Q: The target is the endoribonuclease YbeY from Candidatus Amesbacteria: MINTVIINELGYKVDRDGLLAAVEETIRSKGVKERTEIVISLVDEAEMKKLHKQYMETDETTDVLSFPLEFDRVYPDGITRLGDIAVCVPVAERQARENGRSIQEEINFLVRHGAMHLLGVHHE

The starting binder is an antibody Fv: VH: QVQLQESGPGLVKPSQTLSLTCSFSGWSSKETLGILGWIRQPSGKGLEWLAYIYRNGKKRYNPSLKSRLTISKDTSKNQVSLKITSVTAADTAVYFCARLSPGRLNYWGQGTLVTVSS VL: DIQMTQSTSSLSASVGDRVTITCRASQRISYYLAWYQQKPGKAVKLLIYYASLLQSGVPSRFSGSGSGTDYTLTISSLQQEDFATYFCQQSYQDSPTFGQGTKLEIK

Computed backbone of the complex, before any changes:
């Protein structure tokens, strides 16, 4: 079972089933069988800059940030918490135009990228 | 298991410099430590953030205390240190080291009491 | 800086009670609200982050809710080990700030 928590405070229009499928596909592609949790936040450019400034070491604006947790730790509830992913929706809109695909497809792509990063920390 | 442990002098005289060390263990790579910081709690009072230090050495200080604070990291010893200059009785507190993650301080040490008294 | 206010400094309750602790921010902090538990002589424990997400290892009787400026921590059926002080904290701004705490005491 994969629990994906989506924080969408700004109310962006998003296909939640598409995001869940993208996460699930990525986690299964790495052979993860235990119960997992990932948190995805959909943010604007201002919030992405705050997250970047507060938690990252570079000044570059980015489309997706990922914040791994220590996944080799066993939790009492049996859930492995992989970490947080933040997607900047305005940046994804620009990238979707540049890449010739829908906004939802671009967001799903960024979420897969973030999830792969979290899994790299968990499987090393 | 990841662990954070503070050590400090216990007792410091006014006007001296208070030095604290946070030791961390339970992981093999310095790059997995993330962002560490210091929080204090005077007796019967609330928590007050002091400083963070990042993996690359970037530092952030509580602006109200910045002129007296120095945070540093010794990655070869898995240690983060905090110095507070010119201490007074107002610096008497339990000092915690903690790990910062988005939206939370997800790991804390047990704290070390520092008393400033003549 | 954003001021965090816990209007109740002390609250008495009995084992089995439903308890609600409130926290108000001086301006909007979105979902960047965490709750902590502190017992005398013990390390601070994270309970809730992002306003409503349960930290690993925290019993499900704890829950968080709220948005904007008003947030609550709820304990659905108080246990003996839940008598402690509870702090809220915002991480919306660069400088995190904490509420002054609510001490939960046995009635």
């Amino acid at each position: 079972m994969i629990n994906t928590v989506i924080i969408n405070e700004l109310g962006y229009k998003v296909d939640r089933d598409g995001l869940l499928a993208a996460v699930e596909e990525t986690i299964r592609s790495k052979g993860v069988k235990e119960r997992t949790e990932i948190v995805i936040s959909l943010v604007d450019e201002a919030e992405m800059k705050k997250l970047h400034k507060q938690y990252m070491e570079t000044d570059e604006t980015t489309d997706v940030l990922s914040f791994p947790l220590e996944f080799d730790r066993v939790y009492p509830d049996g859930i492995t918490r992989l970490g947080d992913i933040a997607v900047c929706v305005p940046v994804a809109e620009r990238q979707a135009r540049e890449n010739g695909r829908s906004i939802q497809e671009e967001i799903n792509f960024l979420v897969r990228h973030g999830a792969m990063h979290l899994l790299g920390v968990h499987h090393e | 298991q990841v662990q954070l442990q503070e050590s400090g002098p216990g007792l410091v005289k006014p006007s001296q410099t208070l030095s604290l060390t946070c030791s961390f263990s339970g992981w093999s790579s310095k790059e997995t430590l993330g962002i560490l910081g210091w929080i204090r709690q005077p007796s019967g009072k609330g928590l007050e953030w002091l400083a963070y230090i990042y993996r690359n050495g970037k530092k952030r200080y509580n602006p109200s205390l910045k002129s007296r604070l120095t945070i540093s990291k010794d990655t070869s010893k898995n240690q983060v240190s905090l110095k507070i200059t010119s201490v007074t009785a107002a610096d008497t507190a339990v000092y915690f080291c903690a790990r910062l993650s988005p939206g939370r301080l997800n790991y804390w040490g047990q704290g070390t009491l520092v008393t400033v008294s003549s | 800086d954003i001021q965090m206010t816990q209007s109740t400094s002390s609250l008495s309750a009995s084992v089995g009670d439903r308890v609600t602790i409130t926290c108000r921010a001086s301006q909007r902090i979105s979902y960047y609200l965490a709750w902590y538990q502190q017992k005398p002589g013990k390390a601070v424990k994270l309970l809730i982050y992002y306003a409503s997400l349960l930290q690993s290892g925290v019993p499900s009787r704890f829950s968080g809710s709220g948005s904007g400026t008003d947030y609550t921590l709820t304990i659905s059926s108080l246990q003996q080990e839940d008598f402690a002080t509870y702090f809220c904290q915002q991480s919306y701004q660069d400088s995190p700030t904490f509420g002054q705490g609510t001490k939960l005491e046995i009635k």

Where does it sit?

A: It covers a target helix bearing Glu47, Gln54 and Tyr55, strands bearing Ile7, Phe67 and Asp84, and a loop around Glu70. All structures and binding effects described here are predicted, not measured. Numbering is sequential along each chain, and binder residues are marked VH or VL. Each round is compared with the parent, the best design so far.

Q: What does VH Y107F do? This CDR-H3 tyrosine rests against target Arg73.

A: The predicted effect is neutral, so the parent stays. Phenylalanine keeps that contact and also reaches target Glu70, suggesting that the hydroxyl is dispensable here.

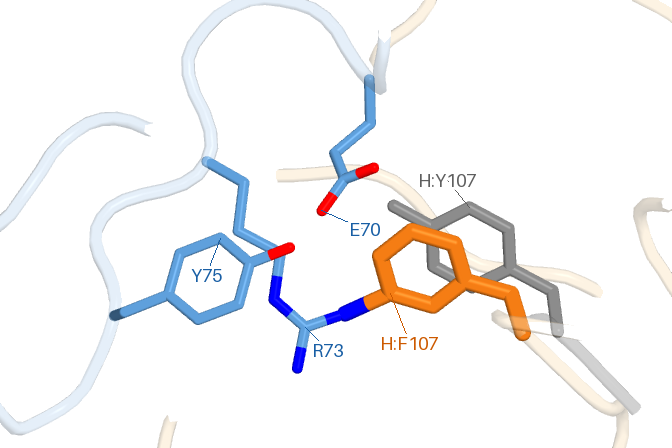
VH Y107F near target Glu70, Arg73 and Tyr75, with the old side chain gray, the new one orange and target residues blue. In every panel, a dashed line is a polar contact in that particular model; the text counts only contacts that most of the models share.

Q: In CDR-H3, VH Pro102 lies against target Tyr55 and Phe67. What about P102L?

A: The predicted effect is strongly negative, and no reliable pose emerges. Leucine may be too bulky, or the loop may need proline's rigidity.

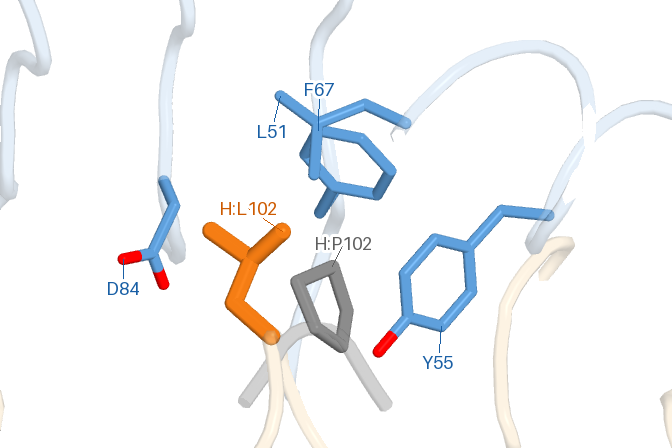
VH P102L beside target Leu51, Tyr55, Phe67 and Asp84.

Q: And VL Y92F, in CDR-L3? The tyrosine hydrogen-bonds to target Lys50 and, through its backbone, to Gln54.

A: Predicted binding is about the same, and the substitution is not kept. The backbone bond survives, and ring packing against target Lys50 may offset the lost hydrogen bond.

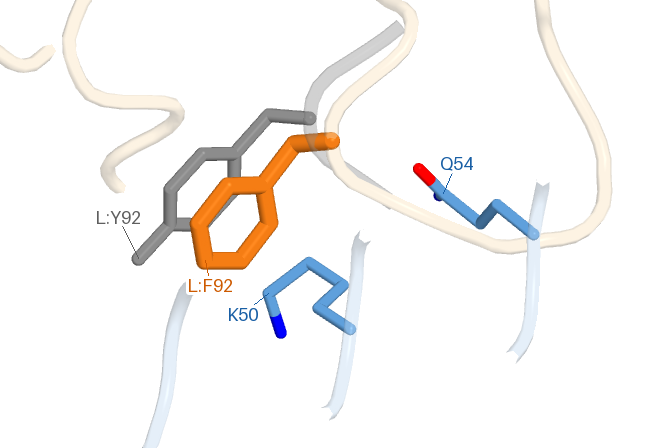
VL Y92F beside target Lys50 and Gln54.

Q: What if VH P102K puts lysine where proline meets target Tyr55 and Phe67?

A: It has a large negative predicted effect, with no dependable pose. A long, charged side chain probably suits these aromatic neighbours poorly.

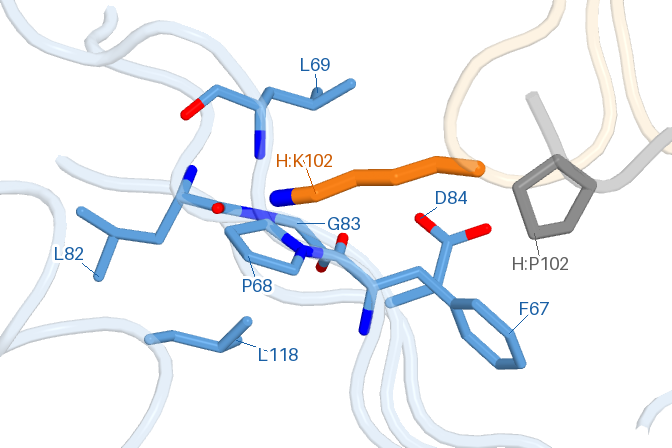
VH P102K laid onto the parent's pose, near target Phe67, Leu69 and Asp84.

Q: Next door, VH Gly103 makes a backbone hydrogen bond to target Tyr55. How does G103E fare?

A: The predicted effect is strongly negative, and the binder cannot be placed with confidence. Glutamate may crowd the loop while bringing negative charge near target Asp84.

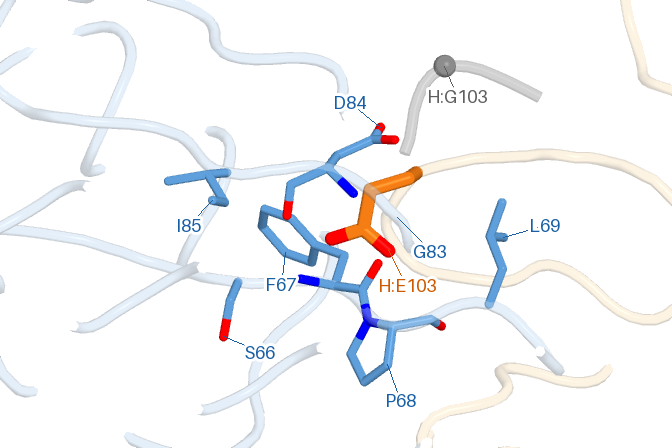
VH G103E laid onto the parent's pose, near target Phe67, Pro68 and Asp84.

Q: And VH G103M, replacing that same partner of target Tyr55 with methionine?

A: Here too the predicted effect is strongly negative. The pose shifts, and methionine contacts target Ile7 while the Tyr55 bond disappears. Since charged and uncharged replacements both suffer, glycine's small size or backbone freedom probably matters.

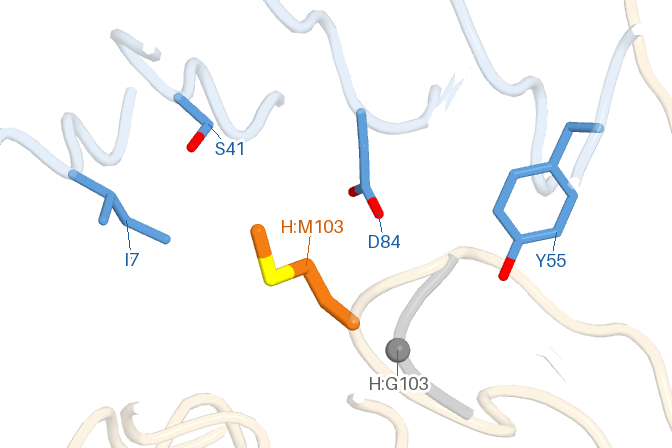
VH G103M among target Ile7, Ser41, Tyr55 and Asp84.

Q: The next round pairs VH W27F and E31R in CDR-H1. The tryptophan touches target Glu70, and the glutamate has no steady contact. What happens?

A: The predicted effect is positive, and this becomes the parent. Phenylalanine keeps the Glu70 contact, while arginine only grazes target Gly120, Val121 and Glu124. Reversing the charge may suit this acidic neighbourhood, but neither substitution can be credited alone.

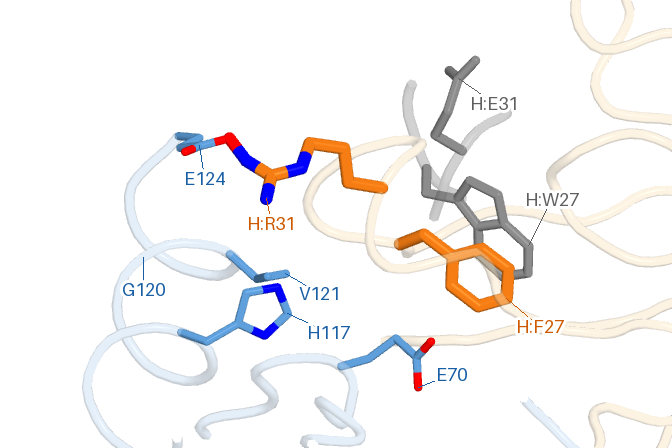
VH W27F and E31R with target Glu70, Gly120, Val121 and Glu124.

Q: What about VH L100G with VL S56A? The CDR-H3 leucine leans on target Tyr55, and the CDR-L2 serine touches and hydrogen-bonds to target Arg81.

A: Together they have a strongly negative predicted effect and leave the pose uncertain. One removes hydrophobic packing and the other a bonding hydroxyl, so either or both could be responsible.

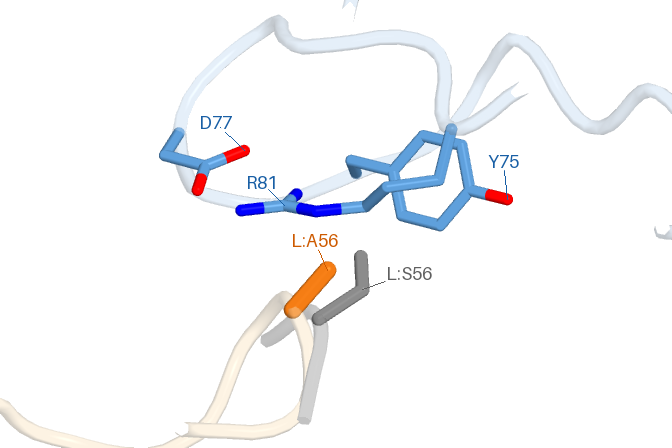
VL S56A laid onto the parent's pose, near target Tyr75, Asp77 and Arg81.

Q: VL Tyr49, in the framework, just brushes target Val39. What does Y49L do?

A: Its predicted effect is strongly negative, with no trustworthy pose. That faint contact does not explain the loss. The ring may instead support neighbouring binding loops.

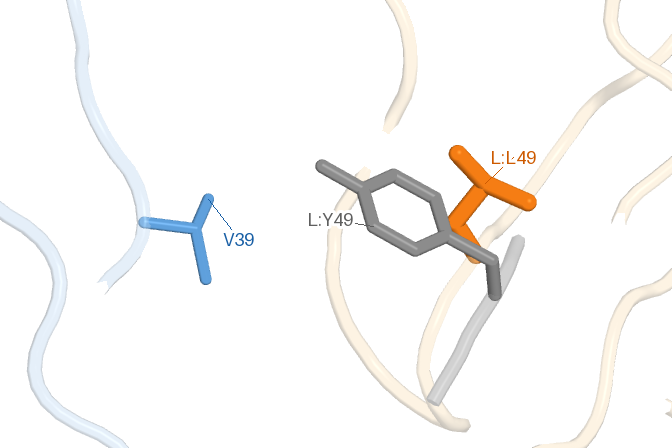
VL Y49L laid onto the parent's pose, beside target Val39.

Q: In CDR-H2, VH Arg55 meets target Glu57 through packing, a salt bridge and a backbone hydrogen bond. How does R55K compare?

A: The predicted effect is neutral, so arginine stays. Lysine has no steady contact, and neighbouring VH Asn56 also lets go of target Glu57, suggesting that these contacts contribute little.

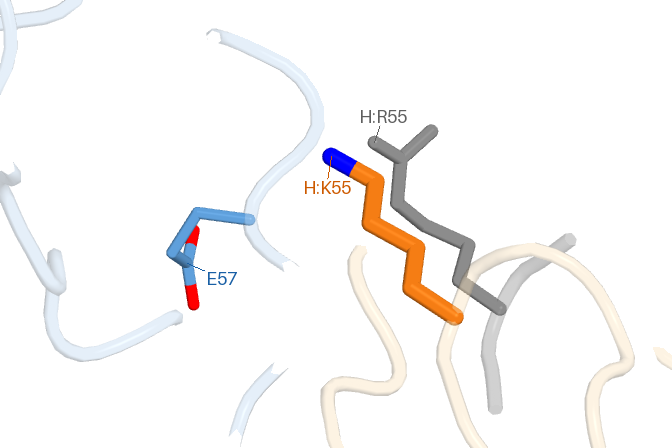
VH R55K beside target Glu57.

Q: VH F27Y adds a hydroxyl to the ring lying against target Glu70. What follows?

A: A positive predicted effect makes this the new parent. The pose shifts, and the tyrosine's backbone hydrogen-bonds to target Arg73. VH Val2 gains a backbone-to-backbone bond with target Val74 and packs against Tyr75, while VH Arg55 trades its bonds to target Glu57 for packing against Pro68. The benefit may come from this reseating, since the hydroxyl has no evident target partner.

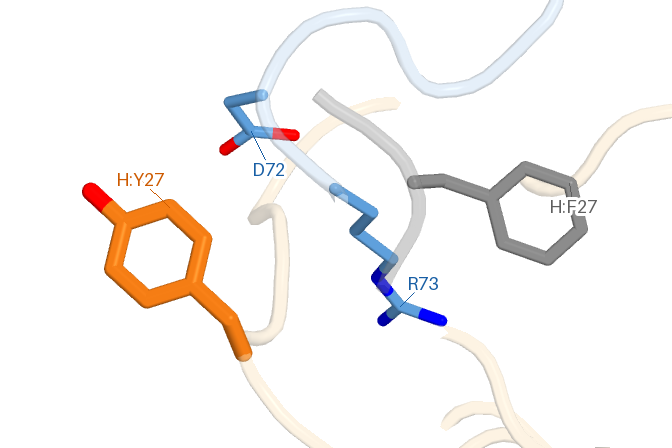
VH F27Y near target Asp72 and Arg73, with the old binder laid onto the new pose.

Q: And VH L33R, at a CDR-H1 position without a steady target contact?

A: The predicted effect is negative, so leucine remains. Arginine skims target Pro68, Leu69 and Glu70. Some contacts form elsewhere, but VH Val2 loses target Val74 and Tyr75, which may outweigh them.

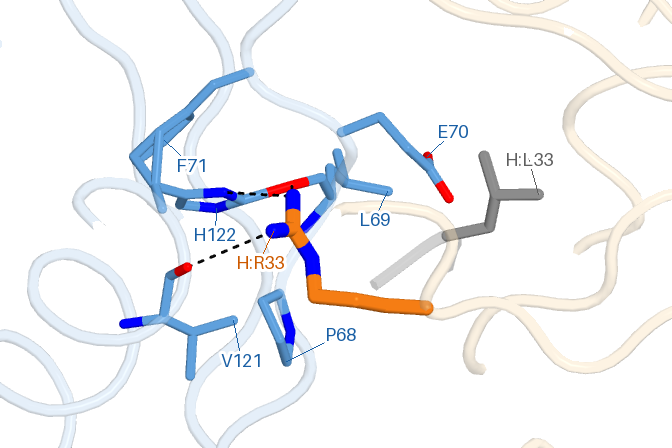
VH L33R beside target Pro68, Leu69, Glu70 and Phe71.

Q: VH Pro102 now nestles against target Tyr55, Phe67 and Asp84. What does P102W give?

A: A large negative predicted effect, without a reliable pose. As with leucine and lysine, added bulk or lost rigidity is the likely cause.

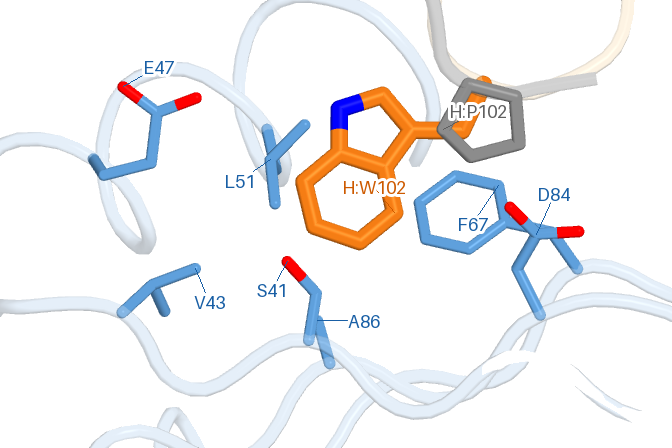
VH P102W among target Glu47, Leu51, Phe67 and Asp84.

Q: VH Arg104, in CDR-H3, forms a salt bridge with target Asp84. What about R104Q?

A: The predicted effect is strongly negative. Glutamine only brushes target Leu69, the pose shifts, and VH Val2 loses its hold on target Val74 and Tyr75. A neutral amide cannot replace the charge pair, which probably anchors the loop.

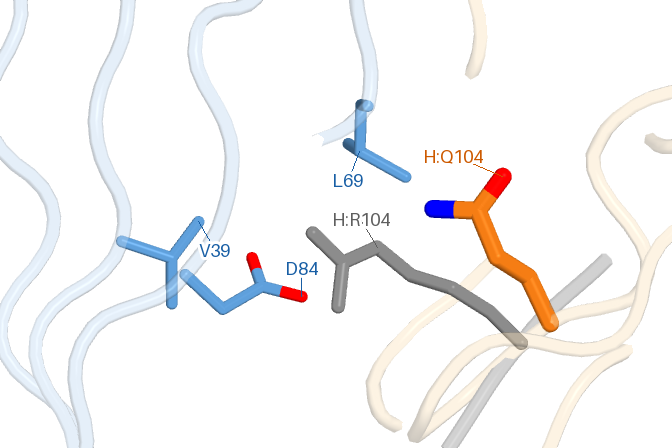
VH R104Q with target Val39, Leu69 and Asp84.

Q: How do VL Y50L and S91R fare together? The CDR-L2 tyrosine contacts target Ile7, and the CDR-L3 serine's backbone hydrogen-bonds to target Lys50 and Gln54.

A: Their predicted effect is strongly negative, and the pose is unresolved. Losing the ring may cost packing, and arginine may crowd the helix, but their contributions cannot be separated.

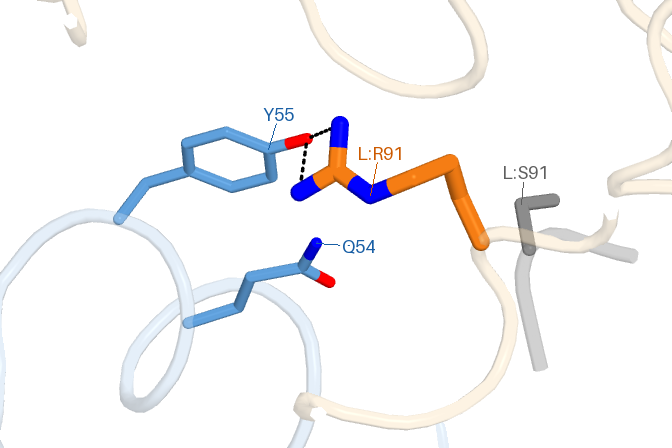
VL S91R beside target Gln54 and Tyr55.

Q: What of VH P102F with VL Y31V? The proline contacts target Tyr55, Phe67 and Asp84, while the CDR-L1 tyrosine touches target Glu9 and hydrogen-bonds to Glu47.

A: For this pair, the predicted effect is strongly negative. Phenylalanine keeps proline's partners and adds target Leu51, but the pose shifts, and valine merely grazes target Ile7 and Glu9. Bulk in CDR-H3, the lost hydrogen bond or both may be responsible.

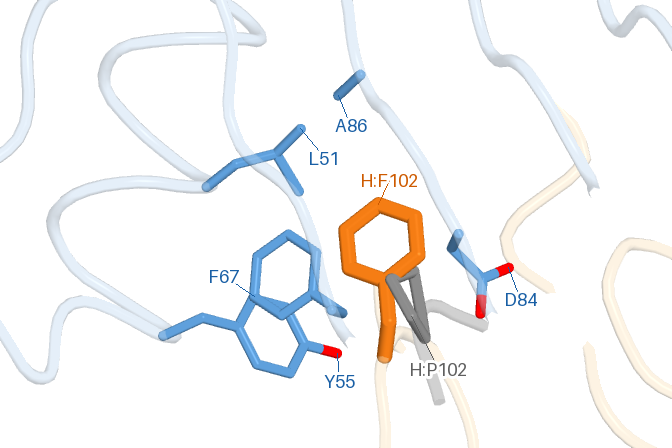
VH P102F among target Leu51, Tyr55, Phe67 and Asp84.

Q: In CDR-H3, VH Asn106 lightly touches target Leu69 and Tyr75. What does N106I do?

A: The predicted effect is positive, and the substitution is kept. Isoleucine makes only light contact with target Leu69 and Arg81, while VH Arg99 gains a hydrogen bond to the backbone of target Pro68. The branched hydrophobic side chain may help position the loop, though its own contacts explain little.

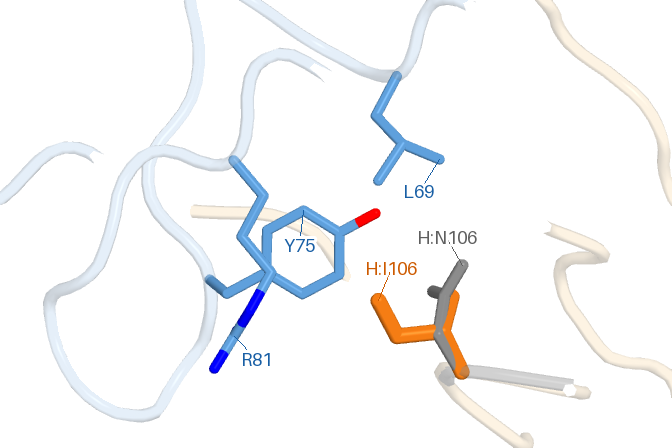
VH N106I near target Leu69, Tyr75 and Arg81.

Q: Which design is best overall?

A: The one carrying VH W27Y (by way of phenylalanine), E31R and N106I. Relative to the start, the predicted effect is strongly positive, and the interface is modelled with confidence.

Its sequence is: VH: QVQLQESGPGLVKPSQTLSLTCSFSGYSSKRTLGILGWIRQPSGKGLEWLAYIYRNGKKRYNPSLKSRLTISKDTSKNQVSLKITSVTAADTAVYFCARLSPGRLIYWGQGTLVTVSS VL: DIQMTQSTSSLSASVGDRVTITCRASQRISYYLAWYQQKPGKAVKLLIYYASLLQSGVPSRFSGSGSGTDYTLTISSLQQEDFATYFCQQSYQDSPTFGQGTKLEIK

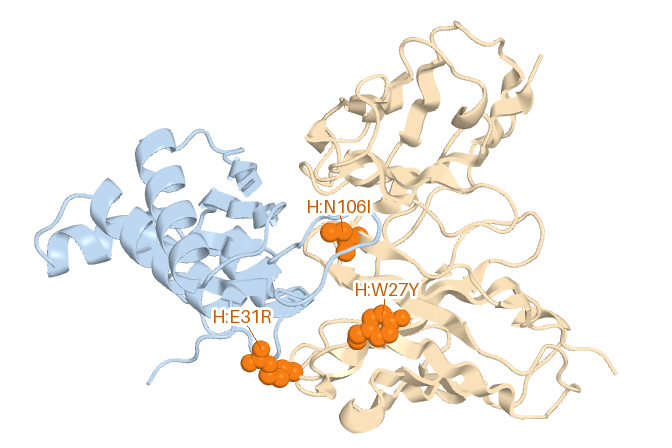
The whole final complex, with the target pale blue, the binder pale orange and side chains that differ from the start as orange spheres.

Q: What does this target want from a binder?

A: The predictions favor a compact CDR-H3 against target Tyr55, Phe67 and Asp84, with rigid VH Pro102, tiny VH Gly103 and positively charged VH Arg104. Around that core, they favor aromatic VH Tyr27, hydrophobic VH Ile106 and the framework ring of VL Tyr49.

Evidence from paired substitutions is less specific, but supports keeping positive VH Arg31, hydrophobic VH Leu100, aromatic VL Tyr31 and Tyr50, and small, polar VL Ser56 and Ser91. Conservative substitutions appear tolerated at VH Arg55, VH Tyr107 and VL Tyr92.

The predictions argue against enlarging VH Pro102 or Gly103, neutralizing VH Arg104, putting arginine in place of VH Leu33, or removing the ring of VL Tyr49 just because it makes little contact.